The target is an acyltransferase from Lachnospiraceae.

Target sequence: MSEYLIKIINRVIGILKILCWKILYGSRFHSGKMTFFYPGCHLMIEKTGSINIGDNCFFNRDCSMTSLGEINIGNDCIFGENVKIYDHNHRTDATKGPFRKQGYVIGRVEIGSNVWIGSDVLILPNIRIGDNVIIAAGAIVTKDIPDNVTYIQKRNSVEVPNGK

Starting minibinder sequence: SDDEEEEERVMELLAKVIERVLKNASKKEVEEFLEFMKQHLPSDEPYVKKLMKAVEKMAEKKN

A model of the two together, with the target as the first chain:
């Protein structure tokens, strides 16, 4: 089977997935014109949540979004593989018993237009990313990112000899 | 030949998957799917034309 035919099949499956999400979530899910999801992408929208995506966005393989609050994405955005976006956290009050029983702190995520998010980026709740932004691969975004920047989360490394 | 026959079988399977997903969809939802196909698939591709014909037939069978 040709590589070209496989690409067509993947596009059909992606289109079916978008339609299924629109049927399942109704007004809680919006995806603009020419916006597309490659295989392996997962969306979950709880009854309090919404995901709104503008035009001409592309989500590469295995991206995931779970919304209990609000996730808004503008136009012309590109998402690398395995990008994760969450607008909520579990409550962690030590005085209120097991985490699984405490419920959620619900927030929101805002992403502007013309944003390129590298592979393996994690976007945490209550984050605003501006327009014309590049986020380097592997970042854990914990603060707002202004317009017109490249955000790079550098790492420090060491080499430790084997056999101490 | 054999490669062309295999590709046709795969495309027929894909059409059956589309049919099953859209089985209980409204006419409006099927027409929306057809619009998505126009947006995302190369309209000149023979396999795409064949799939679009199948989806158009499904929309016609709904009121």
């Amino acid at each position: 089977m040709s590589e070209y035919l496989i690409k067509i099949i993947n596009r059909v499956i992606g289109i079916l997935k978008i339609l299924c999400w629109k049927i399942l979530y109704g007004s809680r899910f919006h995806s603009g014109k020419m916006t597309f999801f490659y295989p392996g992408c997962h969306l979950m929208i709880e009854k309090t949540g919404s995901i709104n995506i503008g035009d001409n966005c592309f989500f590469n393989r295995d991206c995931s979004m779970t919304s209990l609050g609000e996730i808004n994405i503008g136009n012309d955005c590109i998402f690398g593989e395995n990008v994760k976006i969450y607008d909520h956290n579990h409550r962690t009050d030590a005085t209120k018993g097991p985490f699984r029983k405490q419920g959620y702190v619900i927030g929101r995520v805002e992403i502007g237009s013309n944003v390129w998010i590298g592979s393996d980026v994690l976007i945490l709740p209550n984050i605003r990313i501006g327009d014309n932004v590049i986020i380097a691969a592997g970042a854990i975004v914990t603060k707002d990112i202004p317009d017109n920047v490249t955000y790079i989360q550098k790492r420090n490394s060491v080499e430790v000899p084997n056999g101490k | 030949s054999d490669d062309e026959e295999e590709e046709e079988r795969v495309m027929e399977l894909l059409a059956k998957v589309i049919e099953r997903v859209l089985k209980n969809a409204s006419k409006k939802e099927v027409e929306e799917f057809l619009e998505f196909m126009k947006q995302h698939l190369p309209s000149d591709e023979p396999y795409v034309k064949k799939l679009m014909k199948a989806v158009e037939k499904m929309a016609e069978k709904k009121n």

The structures and effects described here come from structure prediction, and no binding was measured.

## Candidate 1: E7D+F33E

With E7D+F33E, the modelled interface deteriorates, and the binder can no longer be placed reliably. In the starting design, its Glu7 rests against target Leu5, and its Phe33, on helix 2, covers Ile15, Leu16 and Leu19. A carboxylate among those aliphatic side chains is the likelier problem, though the two edits are not separated.

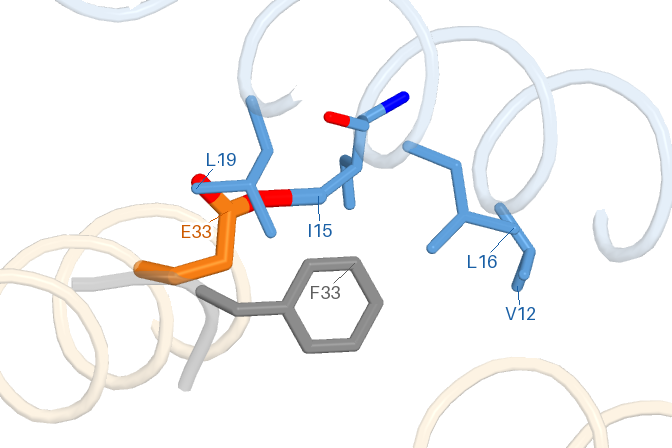
F33E beside target Val12, Ile15, Leu16 and Leu19, with the old side chain gray, the new one orange and target residues blue. These views use one predicted model apiece and draw its polar contacts as dashes; the text goes by what most predictions agree on, which may be fewer bonds.

## Candidate 2: H40F

H40F leaves the modelled interface essentially unchanged, so the starting design remains the current lead. Like histidine, phenylalanine lies against target Ile15, Met34 and Phe36, and the hydrogen bond from the binder's backbone to Arg11 persists. The imidazole's polar atoms appear dispensable.

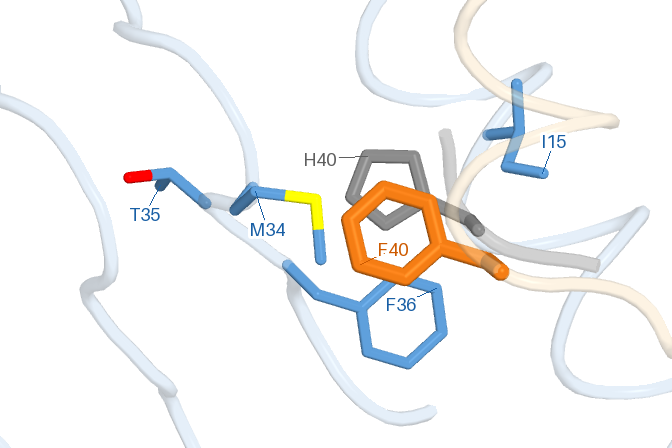
H40F with target Ile15, Met34, Thr35 and Phe36.

## Candidate 3: V10L+E32I+Q39Y

The modelled interface deteriorates under V10L+E32I+Q39Y, leaving no trustworthy pose. In the current lead, Val10 touches target Met1, Glu32 forms a salt bridge with Lys22, and Gln39 lies along Met34 and hydrogen-bonds to its backbone. Isoleucine cannot form that bridge and tyrosine cannot reproduce the amide's geometry, so either could contribute.

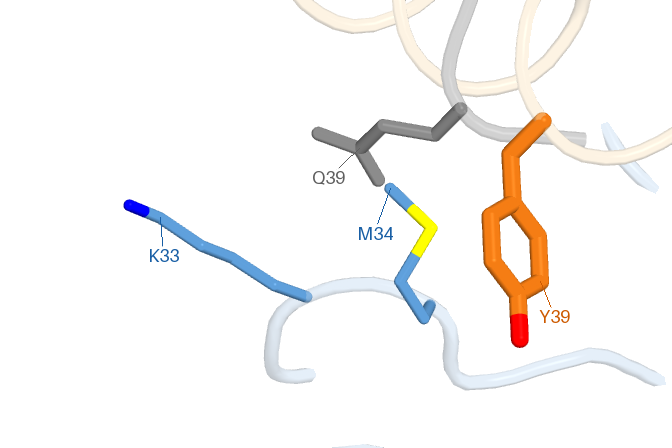
Q39Y next to target Lys33 and Met34.

## Candidate 4: L22E+E32M

L22E+E32M makes the modelled interface deteriorate, and the binder's position becomes uncertain. Methionine removes the charge that pairs with target Lys22, while glutamate replaces a helix 1 leucine that only grazes target Leu19. The cost could come from either.

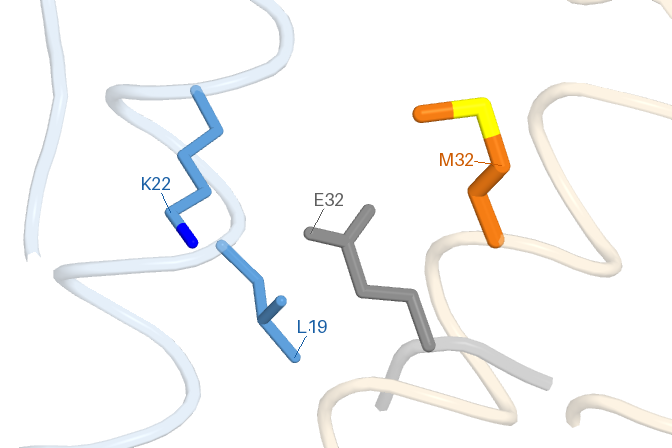
E32M near target Leu19 and Lys22.

## Candidate 5: V48A

With V48A alone, the modelled interface deteriorates and no dependable pose emerges. Binder Val48, on helix 3, sits against target Ile8. Alanine probably falls short of that side chain, and may also loosen the binder's own core.

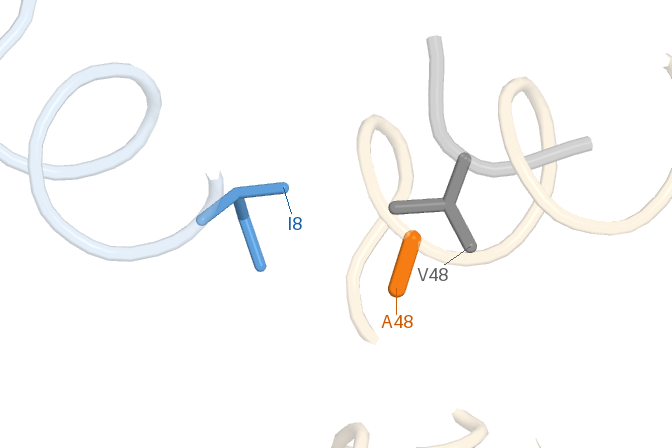
V48A opposite target Ile8.

## Candidate 6: F33H

The single edit F33H causes the modelled interface to deteriorate, with no convincing placement of the binder. Histidine keeps a ring but is smaller and more polar, which seems a poor match for target Ile15, Leu16 and Leu19. The two rings are interchangeable at binder position 40, but not here.

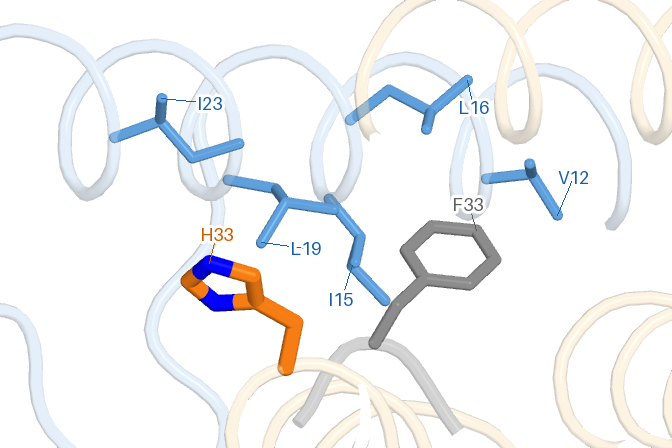
F33H among target Val12, Ile15, Leu16, Leu19 and Ile23.

## Candidate 7: L22E+E32D+F33W

For L22E+E32D+F33W, the modelled interface deteriorates and the pose is unresolved. Tryptophan may be too bulky for the spot Phe33 fills, and aspartate has less reach toward target Lys22. With the binder's Leu22 also replaced by a charge, no one edit can be blamed.

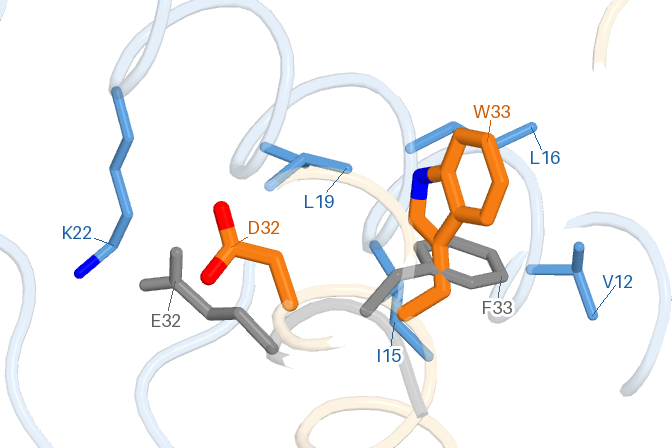
F33W and E32D, laid onto the earlier design's pose, with target Val12, Ile15, Leu16, Leu19 and Lys22.

## Candidate 8: L14Y+E32D

The modelled interface deteriorates with L14Y+E32D, and the prediction settles on no firm arrangement. Binder Leu14 normally fits against target Ile9 and Val12, where a long, rigid phenol could crowd the helices apart. The shorter acid at position 32 may add to the loss.

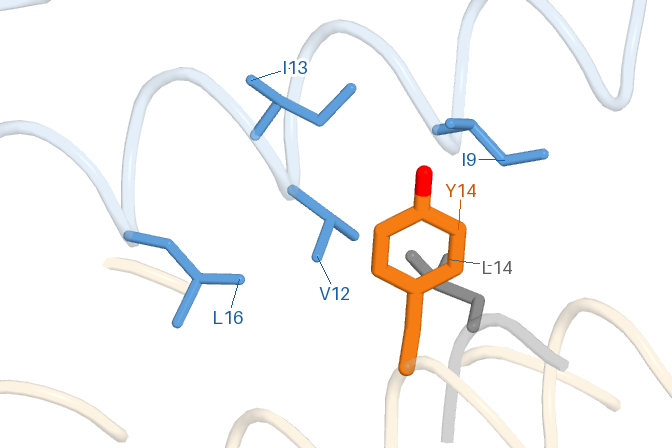
L14Y facing target Ile9, Val12, Ile13 and Leu16.

## Candidate 9: L22K

L22K is enough to make the modelled interface deteriorate and put the pose in doubt. The binder leucine's marginal contact with target Leu19 hardly explains this. Perhaps it helps hold the binder's helices together, which would also fit the candidates carrying glutamate here.

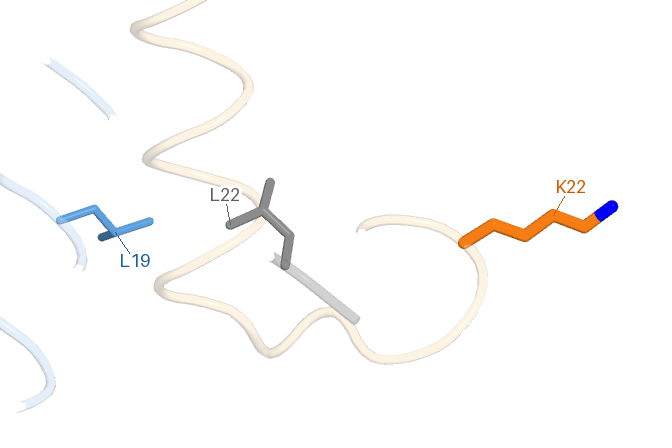
L22K, laid onto the earlier design's pose, near target Leu19.

## Candidate 10: I18V+E45D

With I18V+E45D, the modelled interface improves, and this becomes the current lead. Binder Val18 keeps target Leu16 but gives up Val12, which binder Leu51 now touches. In the loop before helix 3, Asp45 retains the glutamate's contacts with target Tyr4 and Ile8 and adds a hydrogen bond to Tyr4. The shorter acid may be better placed for that bond, although the repacking around Val12 could matter as much.

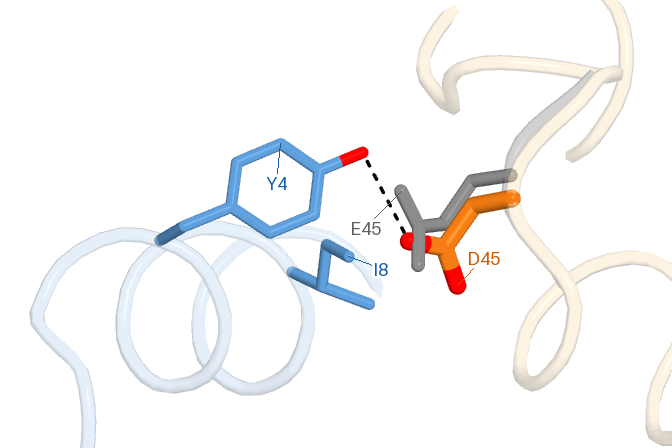
E45D beside target Tyr4 and Ile8.

## Candidate 11: V18I+F33Y

Under V18I+F33Y, the modelled interface deteriorates and loses its well-defined pose. Isoleucine at binder position 18 was compatible with a defined complex at the start, so suspicion falls more on tyrosine. Its hydroxyl would find no obvious partner among target Ile15, Leu16 and Leu19.

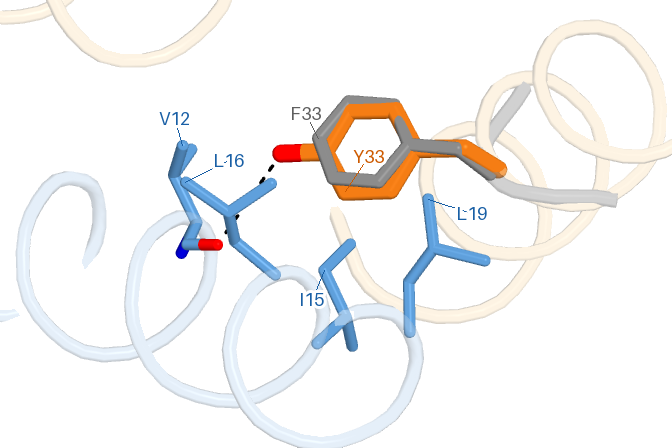
F33Y against target Val12, Ile15, Leu16 and Leu19.

## Candidate 12: F36M

F36M improves the modelled interface markedly and is carried into the current lead. The binder's phenylalanine touched target Ile15, Ile18 and Lys22; methionine keeps both isoleucines and trades Lys22 for Leu19. Binder Glu32 loses its packing against Lys22 but keeps the salt bridge. A flexible, unbranched side chain probably follows this aliphatic surface better than a flat ring does.

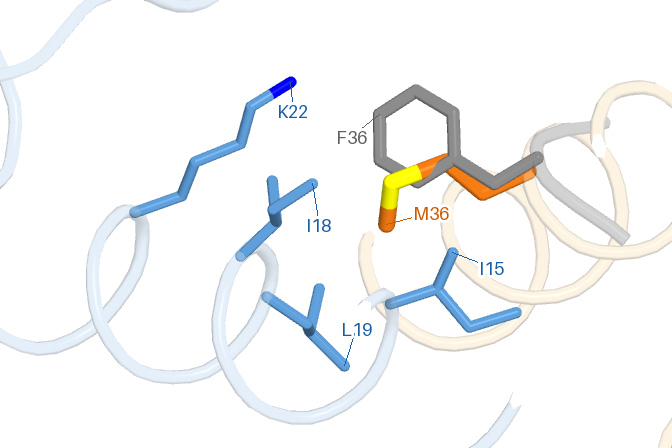
F36M with target Ile15, Ile18, Leu19 and Lys22.

## Candidate 13: L22F+L41F

The modelled interface deteriorates when L22F+L41F is introduced. Binder Phe22 reaches target Leu16, and Phe41 adds Ile8 to the leucine's contacts with Arg11 and Val12. Yet binder Val21 loses Leu16, Pro42 loses Ile8, and the backbone hydrogen bond from His40 to target Arg11 disappears. Despite some new contacts elsewhere, the rings seem to displace useful neighbours.

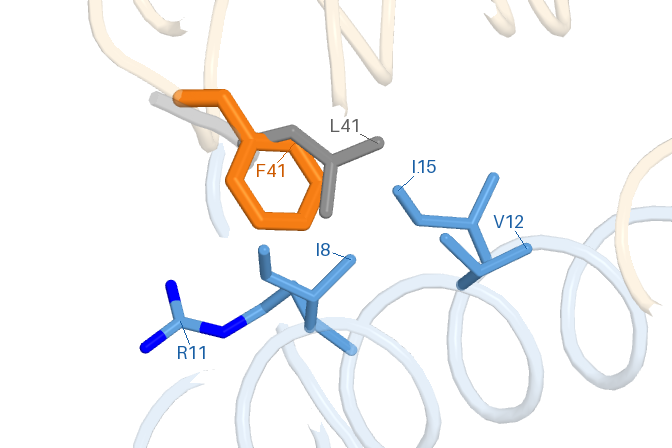
L41F near target Ile8, Arg11, Val12 and Ile15.

## Candidate 14: E29L+M36L+V48L

E29L+M36L+V48L leads the modelled interface to deteriorate. Binder Leu29 touches target Leu19 as well as Ile23, and Leu48 still meets Ile8, but Leu36 lacks methionine's contact with Leu19. Farther away, binder Leu14 loses Ile9, Tyr47 loses Leu5, and Val10 moves from Met1 to Leu5. This suggests a shift in seating that cannot be assigned to one edit.

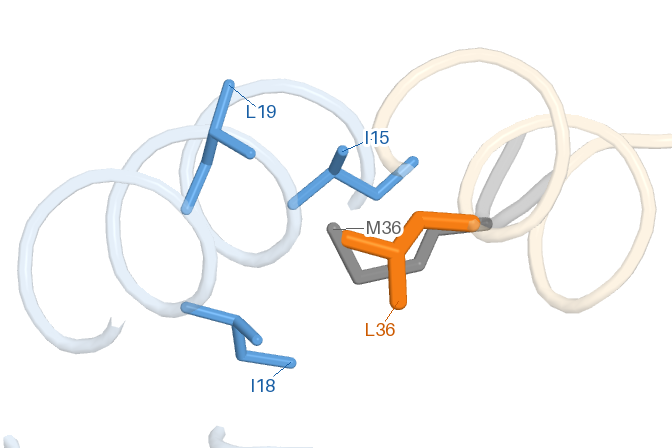
M36L beside target Ile15, Ile18 and Leu19.

## Candidate 15: E7K+E32D

With E7K+E32D, the modelled interface deteriorates. In the current lead, Glu7 hydrogen-bonds to the backbone of target Ser2; lysine loses this and keeps only Leu5, from which binder Tyr47 slips away. Asp32 makes no lasting contact, apparently too short to bridge to target Lys22. Either polar loss could account for the result.

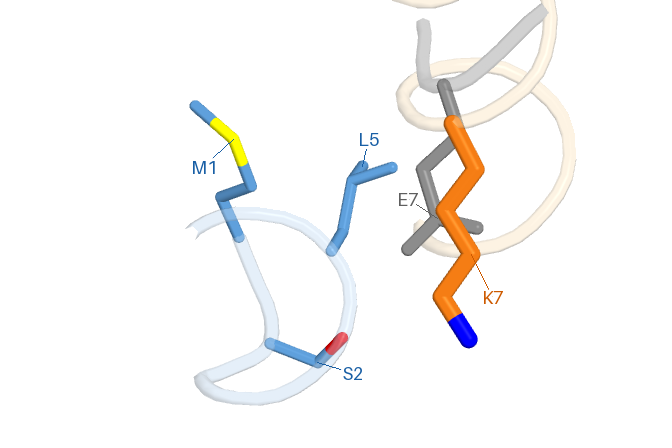
E7K near target Met1, Ser2 and Leu5.

## Candidate 16: V18K+M36Q

The modelled interface deteriorates sharply with V18K+M36Q, and no credible pose remains. Lysine brings a charge to where binder Val18 meets target Leu16. Glutamine is close to methionine in length but presents an amide to target Ile15, Ile18 and Leu19. Both would probably shed water without gaining a polar partner.

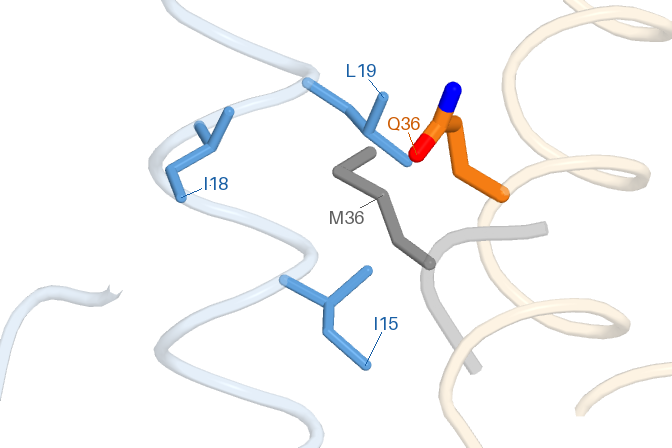
M36Q facing target Ile15, Ile18 and Leu19.

## Candidate 17: E7R+H40R+D45E

For E7R+H40R+D45E, the modelled interface deteriorates substantially. Binder Arg7 gains target Met1 but forfeits the hydrogen bond to Ser2, Glu45 loses the bond to Tyr4, and Tyr47 leaves Leu5. Arg40 preserves histidine's contacts and even bonds to the backbone of target Thr35. That evidently does not compensate, and a charge beside target Met34 and Phe36 may carry its own cost.

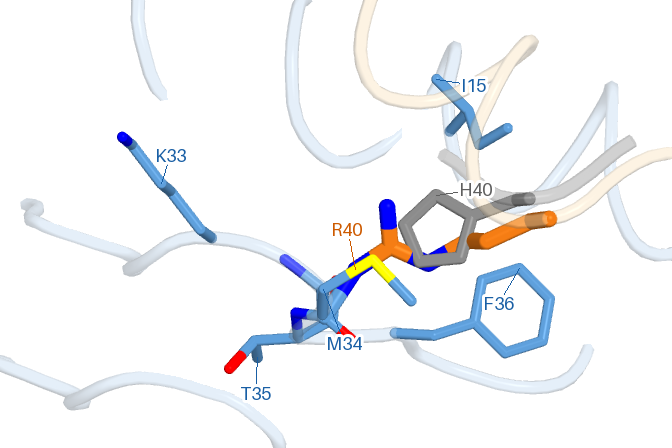
H40R with target Ile15, Lys33, Met34, Thr35 and Phe36.

## Candidate 18: K23R+H40F+L51M

K23R+H40F+L51M improves the modelled interface, giving a new current lead. Binder position 23 stays clear of the target, Phe40 keeps histidine's partners, and Met51 touches target Val12 as leucine did. The new contact is between binder Met11 and target Ile9. Since H40F was neutral in the starting design, subtle repacking around Met51 is plausible, but the contacts do not settle the cause.

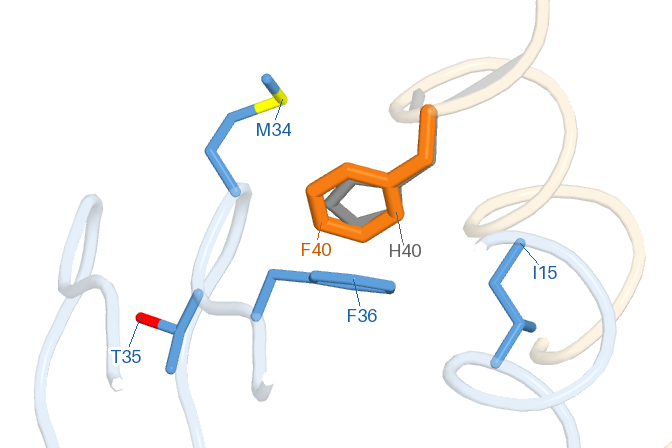
H40F against target Ile15, Met34, Thr35 and Phe36.

## Candidate 19: E4K+E29Q

After E4K+E29Q, the modelled interface holds about level, and the current lead is retained. Neither residue at binder position 4 engages the target consistently. Gln29 keeps target Ile23 and adds Leu19 without evident benefit, suggesting that the charge at this edge is not essential.

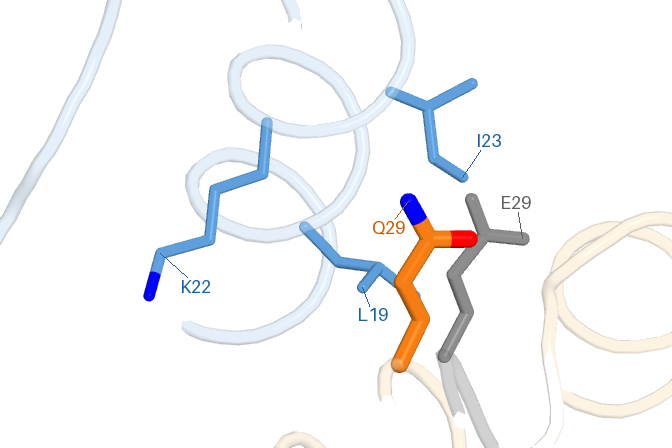
E29Q near target Leu19, Lys22 and Ile23.

## The final design and the target's preferences

The best design overall is candidate 18, carrying I18V+K23R+F36M+H40F+E45D+L51M. Its modelled interface is confidently predicted and greatly improved over the start.

Final sequence: SDDEEEEERVMELLAKVVERVLRNASKKEVEEFLEMMKQFLPSDDPYVKKMMKAVEKMAEKKN

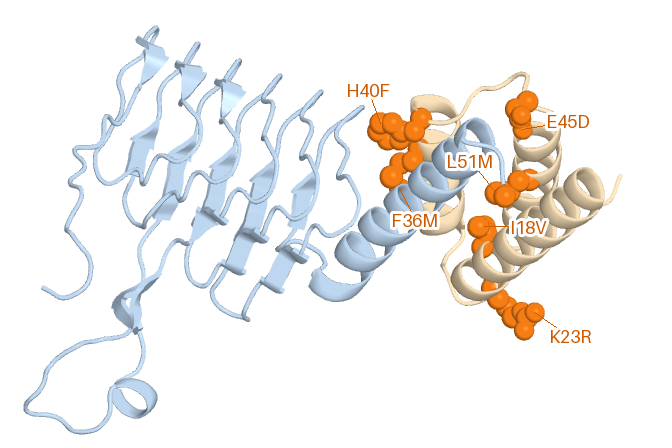
The final complex, with the target pale blue, the binder pale orange and side chains that differ from the start as orange spheres.

The predictions favor a closely fitted nonpolar surface along the target's N-terminal helix, from Leu5 to Ile23. At its centre, they favor binder Phe33 over target Ile15, Leu16 and Leu19, with flexible Met36 alongside, the clearest gain from a single edit. Aliphatic side chains at binder positions 11, 14, 18, 21, 41, 48 and 51 line the rest of the helix. Position 40 takes histidine or phenylalanine against target Met34 and Phe36, with its backbone bonded to Arg11.

At the rim, the predictions favor Asp45 for its hydrogen bond to target Tyr4, and keeping Glu7, Glu32 and Gln39. All of these rest on combined edits, and the Ser2 bond of Glu7 and the Lys22 bridge of Glu32 are not evident in the final model. Binder Leu22 is worth keeping despite its slight contact, while positions 4 and 29 look more tolerant.

The predictions disfavor polar groups facing the aliphatic patch and trimming Val48 to alanine. Candidates with larger rings at binder positions 14, 22, 33 or 41 also fare poorly, though always alongside other edits. Throughout, fit appears to count for more than added bulk.